# Editing a minibinder against a Luteibacter Sel1 repeat-containing protein

The target is a Sel1 repeat-containing protein from Luteibacter.

Target sequence: MRHRLSSAAWLWLLLPLPAMATPCTSSSPTTAEIISQGLGAPSVPIERRRELTDKLLCSALAGNVESQEVAGLLYYAGPARHGNVLPRDLSRARRLLTAAANRGRRHAMHVLAELELLDGHAYEAALWTRVEHELHGSGHSPTNTLQRRIEAGVSPDQRLDRDVALKVQTIREAMLTDITPSS

Starting binder: MISPEEEREAARKIMEFLLKIYRAVKEIVRETGSPEAQKALNILKFILLFYFPEFEEEIEKVINE

Folding the sequences together gives this model.
């Protein structure tokens, strides 16, 4: 059959079609809408939960910071949380939570600090709890007990103070760019 | 410095308050079938399960009633 060469010409046009060419566009539902539709809800059929999770992951890959935070929480929790279809994957959780934390997401900072403490990374845990406090801990009761537990295991030093200040400044600049995206 | 027991008790009070709201919204869903109430219920459930993991057994008992 004479399909060897002409098939190659047609196949190039079909192969670039991204198998992942799902539209991760601005028309995708918001993170809150995905959650409200039953993300992680055991009473929602598993096929629907998988669909919602796929939308969440697509949004996170497209850079949506809220979706990065929530996807990171799902990978951190794993299937021990009934209704969650993602495996426990601390490597993926760390990457997603770090991305979200670097763009100012408070809950990402909190869970990332807990994750780093779990992995024995006391310095990184102390860094993120301090950063969370500096950016978001202006409430009437500064009772971030996770921060206090982590700092009890890490002696204060000038390096941590400088690293916290630099990270806080970097995150504030990133948050400002997200609000006013001028190139 | 807050002890671990004091931290847990403060978190418990917040969690119990959210469970009261959850039960009230669940009843509204049962009585009316409101899609908006169901969306709120899903958000409360997510918050309870992912922000209060230390009370998972108590929370799941209520959610599965």
């Amino acid at each position: 059959m004479r399909h060897r060469l002409s098939s190659a010409a047609w196949l190039w046009l079909l192969l670039p079609l991204p198998a992942m060419a799902t539209p991760c566009t601005s028309s995708s539902p918001t993170t809150a809408e995905i959650i409200s539709q039953g993300l992680g809800a055991p009473s929602v059929p598993i096929e629907r939960r998988r669909e919602l999770t796929d939308k969440l992951l697509c949004s996170a890959l497209a850079g949506n910071v809220e979706s990065q935070e929530v996807a990171g929480l799902l990978y951190y929790a794993g299937p021990a949380r009934h209704g969650n279809v993602l495996p426990r994957d601390l490597s993926r959780a760390r990457r997603l939570l770090t991305a979200a934390a670097n763009r100012g997401r408070r809950h990402a900072m909190h869970v990332l600090a807990e994750l780093e403490l779990l992995d024995g990374h006391a310095y990184e845990a102390a860094l993120w709890t301090r950063v969370e406090h500096e950016l978001h801990g202006s409430g009437h009761s500064p009772t971030n007990t996770l921060q206090r537990r982590i700092e009890a295991g890490v002696s204060p030093d000038q390096r941590l103070d400088r690293d916290v200040a630099l990270k806080v400044q970097t995150i504030r600049e990133a948050m400002l760019t997200d609000i006013t995206p001028s190139s | 410095m807050i002890s671990p027991e004091e931290e847990r008790e403060a978190a418990r009070k917040i969690m119990e308050f959210l469970l009261k709201i959850y039960r009230a919204v669940k009843e509204i869903v049962r009585e009316t079938g409101s899609p908006e109430a169901q969306k709120a219920l899903n958000i409360l459930k997510f918050i309870l399960l992912f922000y209060f993991p230390e009370f998972e057994e108590e929370i799941e008992k209520v959610i599965n009633e």

All structures described here, like every gain, loss and tie in binding, are computational estimates rather than measurements.

## Step 1: p.Lys39Leu and p.Asn42Tyr

With p.Lys39Leu and p.Asn42Tyr in place, the target is predicted to be engaged less well than by the parent, the best design so far. Both original residues, in binder helix 2, rest against target Ser36, and Asn42 also hydrogen-bonds to its backbone. The variant cannot be placed reliably. Losing that bond may matter, but the edits cannot be judged separately, and neither is kept.

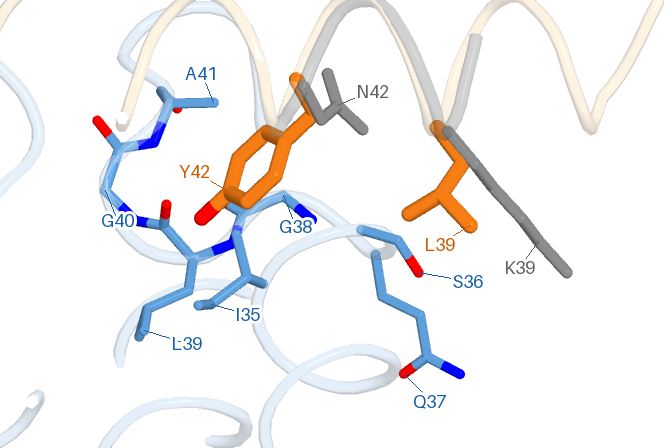
Edits p.Lys39Leu and p.Asn42Tyr are overlaid on the parent's pose near target Ser36, with old side chains gray, new ones orange and target residues blue. These views use one predicted model apiece and draw its polar contacts as dashes; a bond that most other predictions lack is treated as absent in the text.

## Step 2: p.Asn42Phe

The expected effect of p.Asn42Phe is weaker binding. Phenylalanine cannot reproduce the amide's hydrogen bond to the backbone of target Ser36. No dependable pose emerges, but a small polar group plausibly suits this site better than a ring. Asn42 stays.

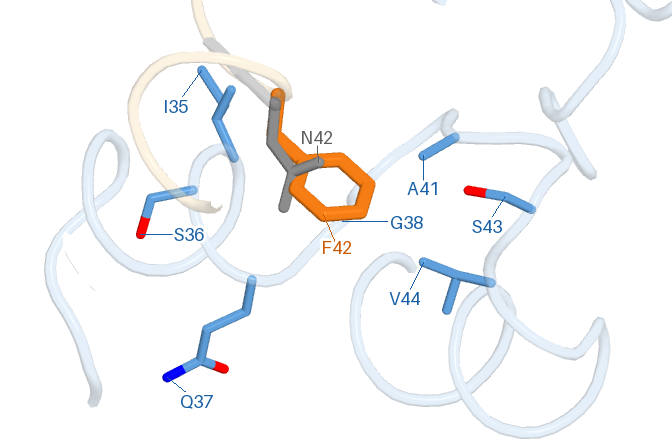
Edit p.Asn42Phe is overlaid on the parent's pose beside target Ser36 and Gly38.

## Step 3: p.Leu49Ala

Modelled binding under p.Leu49Ala is roughly preserved. In binder helix 2, Leu49 lies against target Arg81 and hydrogen-bonds to it through the binder's backbone. Alanine's placement is uncertain, but the tie suggests that leucine's bulk adds little. The parent is retained.

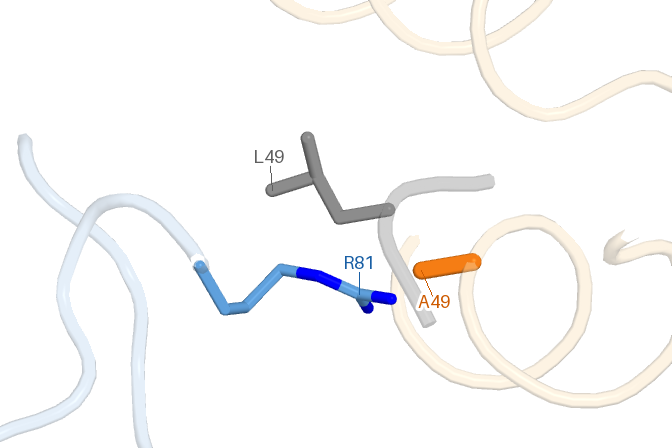
Edit p.Leu49Ala appears with target Arg81.

## Step 4: p.Phe46Tyr and p.Glu60Asp

With p.Phe46Tyr and p.Glu60Asp, computed engagement falls below the parent's. Binder Phe46, in helix 2, sits against the nonpolar target residues Ile35, Val70 and Leu74, while binder Glu60, in helix 3, has no consistent partner. Burying a hydroxyl in that patch could be costly, though the paired edits and an unresolved pose leave the cause open. Both are dropped.

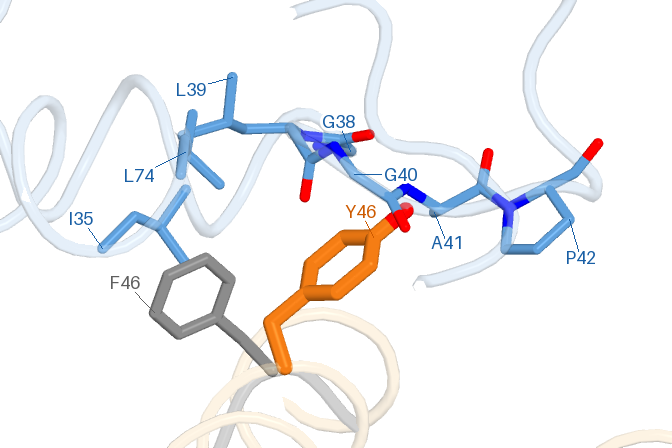
Edit p.Phe46Tyr is superimposed on the parent's pose among target Ile35, Leu39 and Leu74.

## Step 5: p.Leu49Gln

Edit p.Leu49Gln is predicted to leave binding about level. Glutamine gives up leucine's packing against target Arg81 but retains the backbone hydrogen bond, which may be the more useful contact. Leucine carries forward.

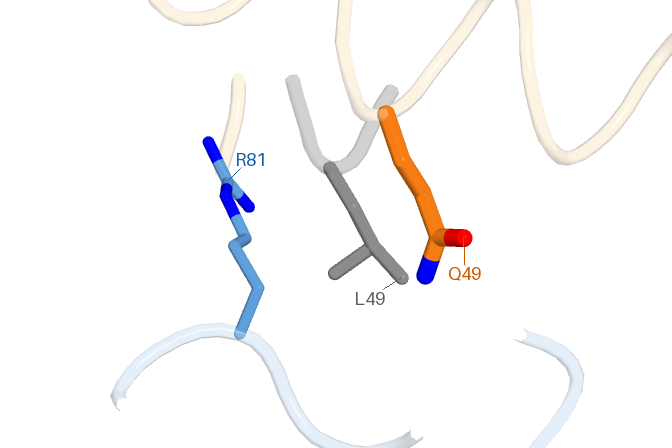
Edit p.Leu49Gln is drawn beside target Arg81.

## Step 6: p.Leu49Tyr

Predicted binding under p.Leu49Tyr is impaired. Whether the contacts with target Arg81 survive is unclear, since the model yields no trustworthy arrangement. As alanine and glutamine are tolerated, the large, rigid ring may be hard to accommodate. The edit is discarded.

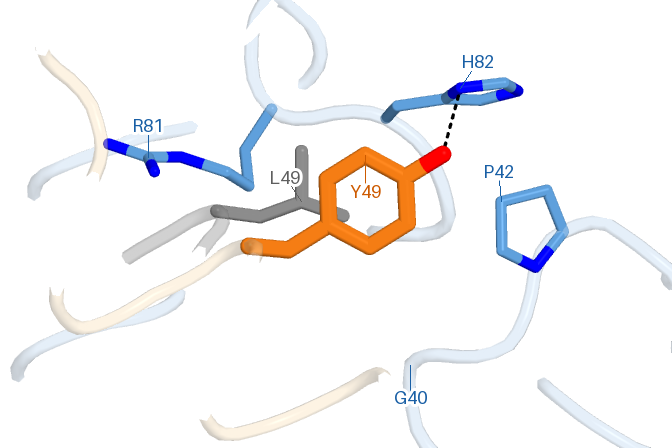
Edit p.Leu49Tyr is shown with target Gly40, Pro42, Arg81 and His82.

## Step 7: p.Phe46Ala

With p.Phe46Ala in place, the binder is expected to engage the target less well. The geometry is uncertain, but a methyl group could hardly cover target Ile35, Val70 and Leu74 as the phenyl ring does. This single edit suggests that the patch needs hydrophobic bulk, and Phe46 remains.

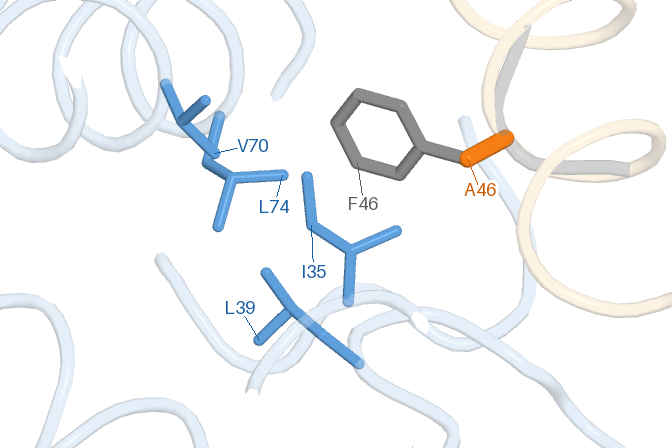
Edit p.Phe46Ala is overlaid on the parent's pose against target Ile35, Leu39, Val70 and Leu74.

## Step 8: p.Lys39Val

The computed effect of p.Lys39Val is weaker binding. Lysine's long, flexible chain reaches target Ser36, whereas valine is short, β-branched and less favorable in a helix. Either reach or helix stability could be responsible, and there is no reliable pose to consult. The parent stands.

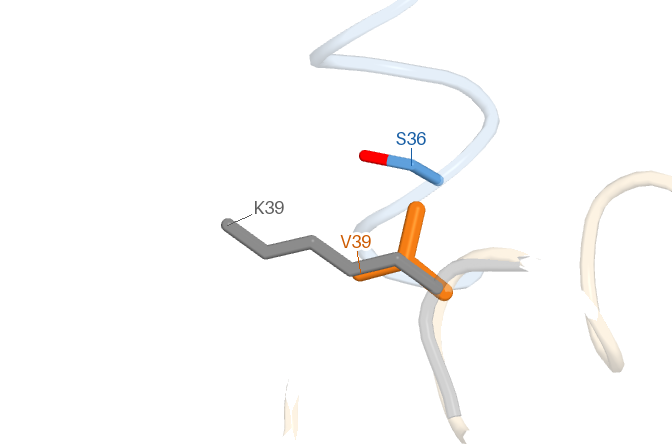
Edit p.Lys39Val is superimposed on the parent's pose next to target Ser36.

## Step 9: p.Pro4Glu and p.Glu7Asp

Modelled binding under p.Pro4Glu and p.Glu7Asp is improved. Neither original residue, in binder helix 1, touches the target consistently. Now Glu4 meets target Thr145, while Asp7 rests on target Ser141, hydrogen-bonds to its backbone and forms a salt bridge with target Arg148. Binder Ala10, Ile43 and Phe46 also gain contacts with target His140, Ile35 and Leu39, respectively.

The carboxylates appear to anchor helix 1 on a polar, positively charged patch, although neither edit can take sole credit. Both enter the new parent.

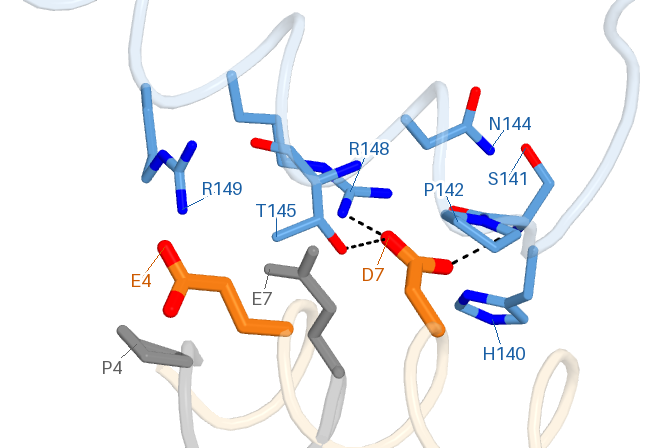
Edits p.Pro4Glu and p.Glu7Asp appear with target His140, Ser141, Thr145 and Arg148.

## Step 10: p.Ala11Glu

With p.Ala11Glu, predicted engagement is poorer than the parent's. Ala11, in binder helix 1, tucks against target Pro142. The variant has no well-defined pose, but a longer, charged side chain probably fits this nonpolar contact badly. Alanine is kept.

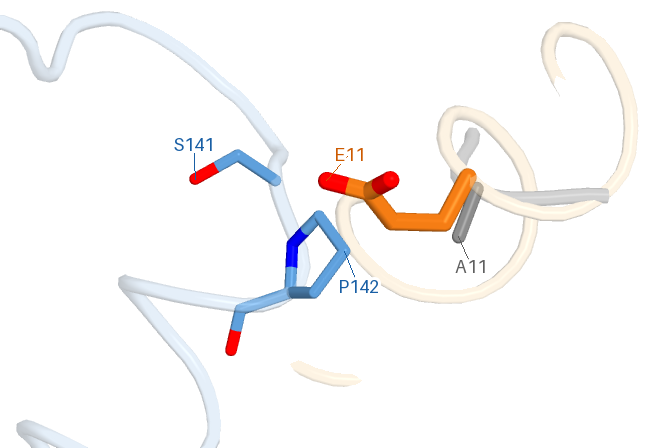
Edit p.Ala11Glu is overlaid on the parent's pose near target Ser141 and Pro142.

## Step 11: p.Phe50Tyr

The expected effect of p.Phe50Tyr is much weaker binding. Phe50, in binder helix 2, nestles among target Leu74, Ala77 and Arg81. In this parent the added hydroxyl may lack room or a partner, though the variant cannot be positioned well enough to tell. The parent is unchanged.

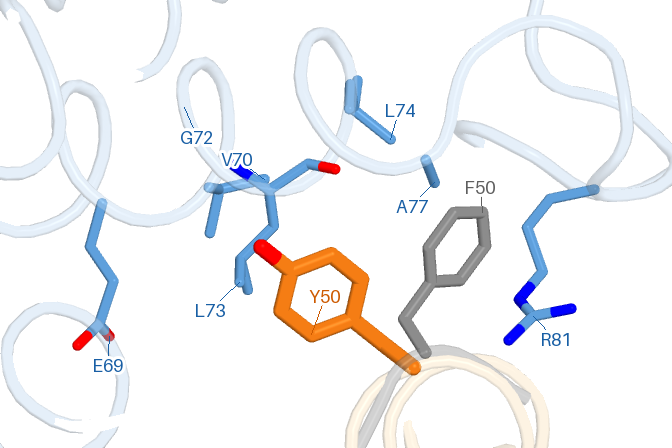
Edit p.Phe50Tyr is superimposed on the parent's pose among target Leu73, Leu74, Ala77 and Arg81.

## Step 12: p.Lys45Arg

Computed binding under p.Lys45Arg is greatly improved. Lys45, in binder helix 2, only grazes target Ser43. Arginine hydrogen-bonds to the backbones of target Gly40 and His82 and lies against target Ala41 and Pro42. The charge is the same, so the benefit probably comes from the broad guanidinium group, whose several donors can bridge two target loops.

Nearby packing shifts too. Binder Leu49 and Phe50 pick up target Arg81 and Leu73, respectively, while binder Ile43 loses target Ile35 and binder Phe46 loses target Leu39 and Leu74. This variant becomes the parent.

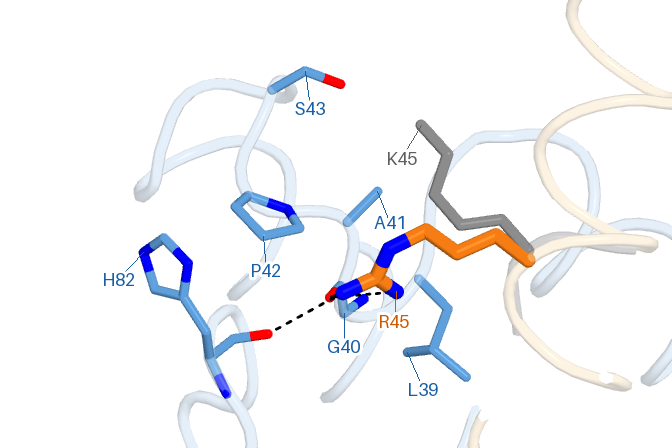
Edit p.Lys45Arg is shown with target Gly40, Ala41, Pro42 and His82.

## Step 13: p.Glu56Lys

With p.Glu56Lys in place, the target is predicted to be engaged far less well. Glu56, in binder helix 3, forms a salt bridge with target Arg81, and lysine puts a like charge there instead. Repulsion is the probable cause. Binder Ala10, Leu49 and Phe50 also lose their respective packing against target His140, Arg81 and Leu73. Glu56 stays.

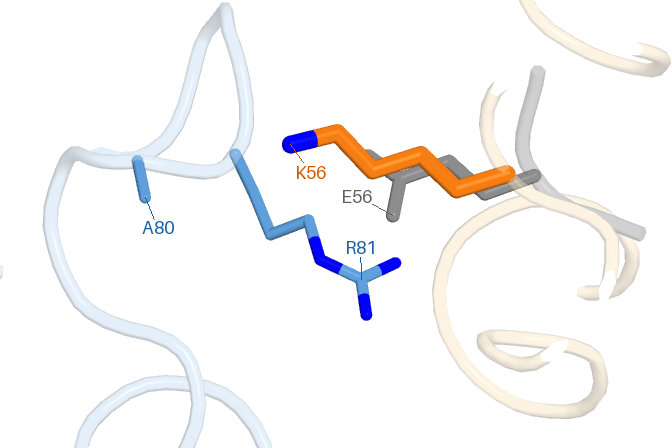
Edit p.Glu56Lys is drawn beside target Ala80 and Arg81.

## Step 14: p.Phe50Tyr

On the current parent, the modelled effect of p.Phe50Tyr is much stronger binding. Tyrosine keeps phenylalanine's contacts with target Leu73, Leu74 and Arg81 and its backbone hydrogen bond to target His107, and adds target Ala77. Binder Phe46 regains target Leu39 and Leu74, while binder Asp7 gains target His140 and loses its salt bridge to target Arg148.

This parent differs from that of step 11 only by p.Lys45Arg, so arginine may seat the helix in a way that accommodates tyrosine. No hydrogen bond from the hydroxyl is evident, and the contacts only partly explain so large a reversal. The edit is carried forward.

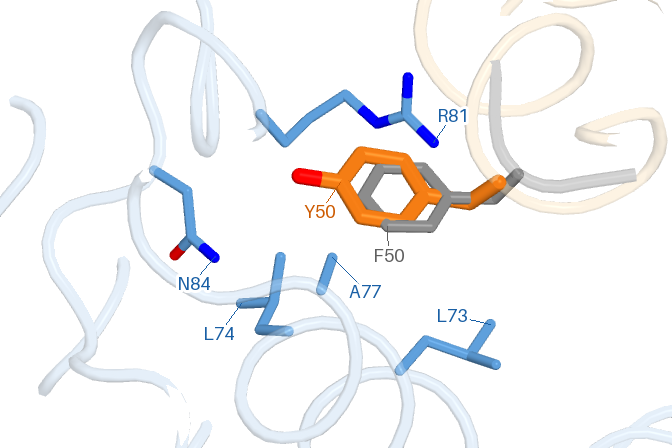
Edit p.Phe50Tyr appears among target Leu73, Leu74, Ala77, Arg81 and Asn84.

## Step 15: p.Tyr51Asn

Predicted binding under p.Tyr51Asn is impaired. Tyr51, in binder helix 2, hydrogen-bonds to target Glu69 and presses against it and target Leu73 and His107. Asparagine merely brushes target His107 and Pro142, and seems too short to do either job. Binder Arg45 gains contact with target Ala41, but binder Asp7 loses packing with target His140, as does binder Phe46 with target Leu39 and Leu74. Tyr51 is retained.

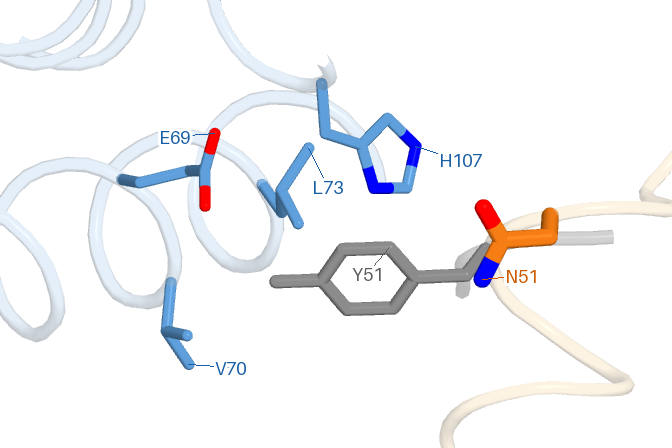
Edit p.Tyr51Asn is shown with target Glu69, Val70, Leu73 and His107.

## Step 16: p.Leu49Val

With p.Leu49Val, computed engagement roughly matches the parent's. Valine still touches target Arg81 but lacks the backbone hydrogen bond, the converse of glutamine, so neither contact seems essential by itself. Binder Ile43 gains target Ile35, and binder Asp7 loses packing with target His140. The edit is not adopted.

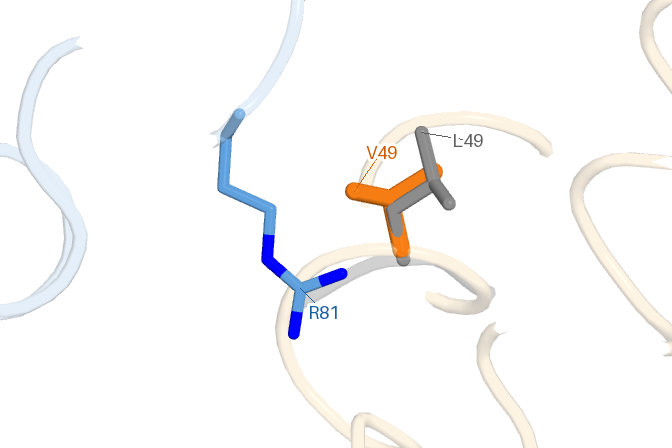
Edit p.Leu49Val is drawn next to target Arg81.

## The resulting design

The best design is that of step 14, combining p.Pro4Glu, p.Glu7Asp, p.Lys45Arg and p.Phe50Tyr. Its interface is modelled with confidence, and its predicted binding is far better than the starting binder's.

Final binder: MISEEEDREAARKIMEFLLKIYRAVKEIVRETGSPEAQKALNILRFILLYYFPEFEEEIEKVINE

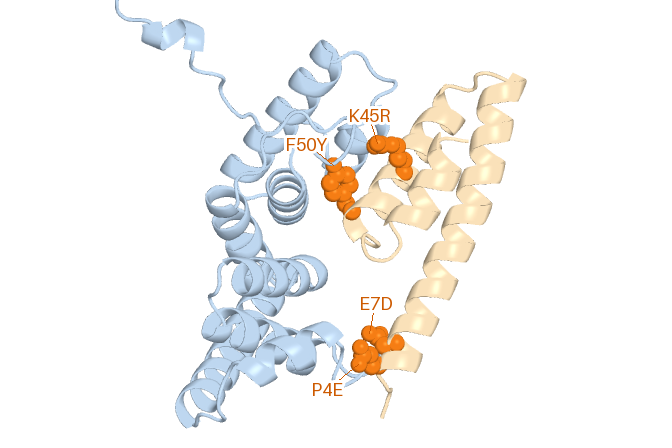
The whole complex shows the target in pale blue and the binder in pale orange, with side chains changed from the start as orange spheres.

## What the target asks of a binder

The predictions favor an aromatic core on binder helix 2. Phe46 covers target Ile35, Leu39, Val70 and Leu74, and Tyr51 joins ring packing to a hydrogen bond with target Glu69. Binder Arg45 links two target loops, and tyrosine is preferred to phenylalanine at position 50 only with that arginine present. Binder Lys39 and Asn42 are favored beside target Ser36.

Acidic binder residues surround this core. In the final model, Glu4 pairs with target Thr145 and Arg148, Asp7 hydrogen-bonds to target His140, and Glu56 and Glu60 form salt bridges with target Arg81.

Binder position 49 accepts leucine, alanine, glutamine or valine. The predictions disfavor tyrosine there, as well as glutamate at 11, valine at 39, a ring at 42, small replacements at 46 or 51 and, especially, a positive charge at 56.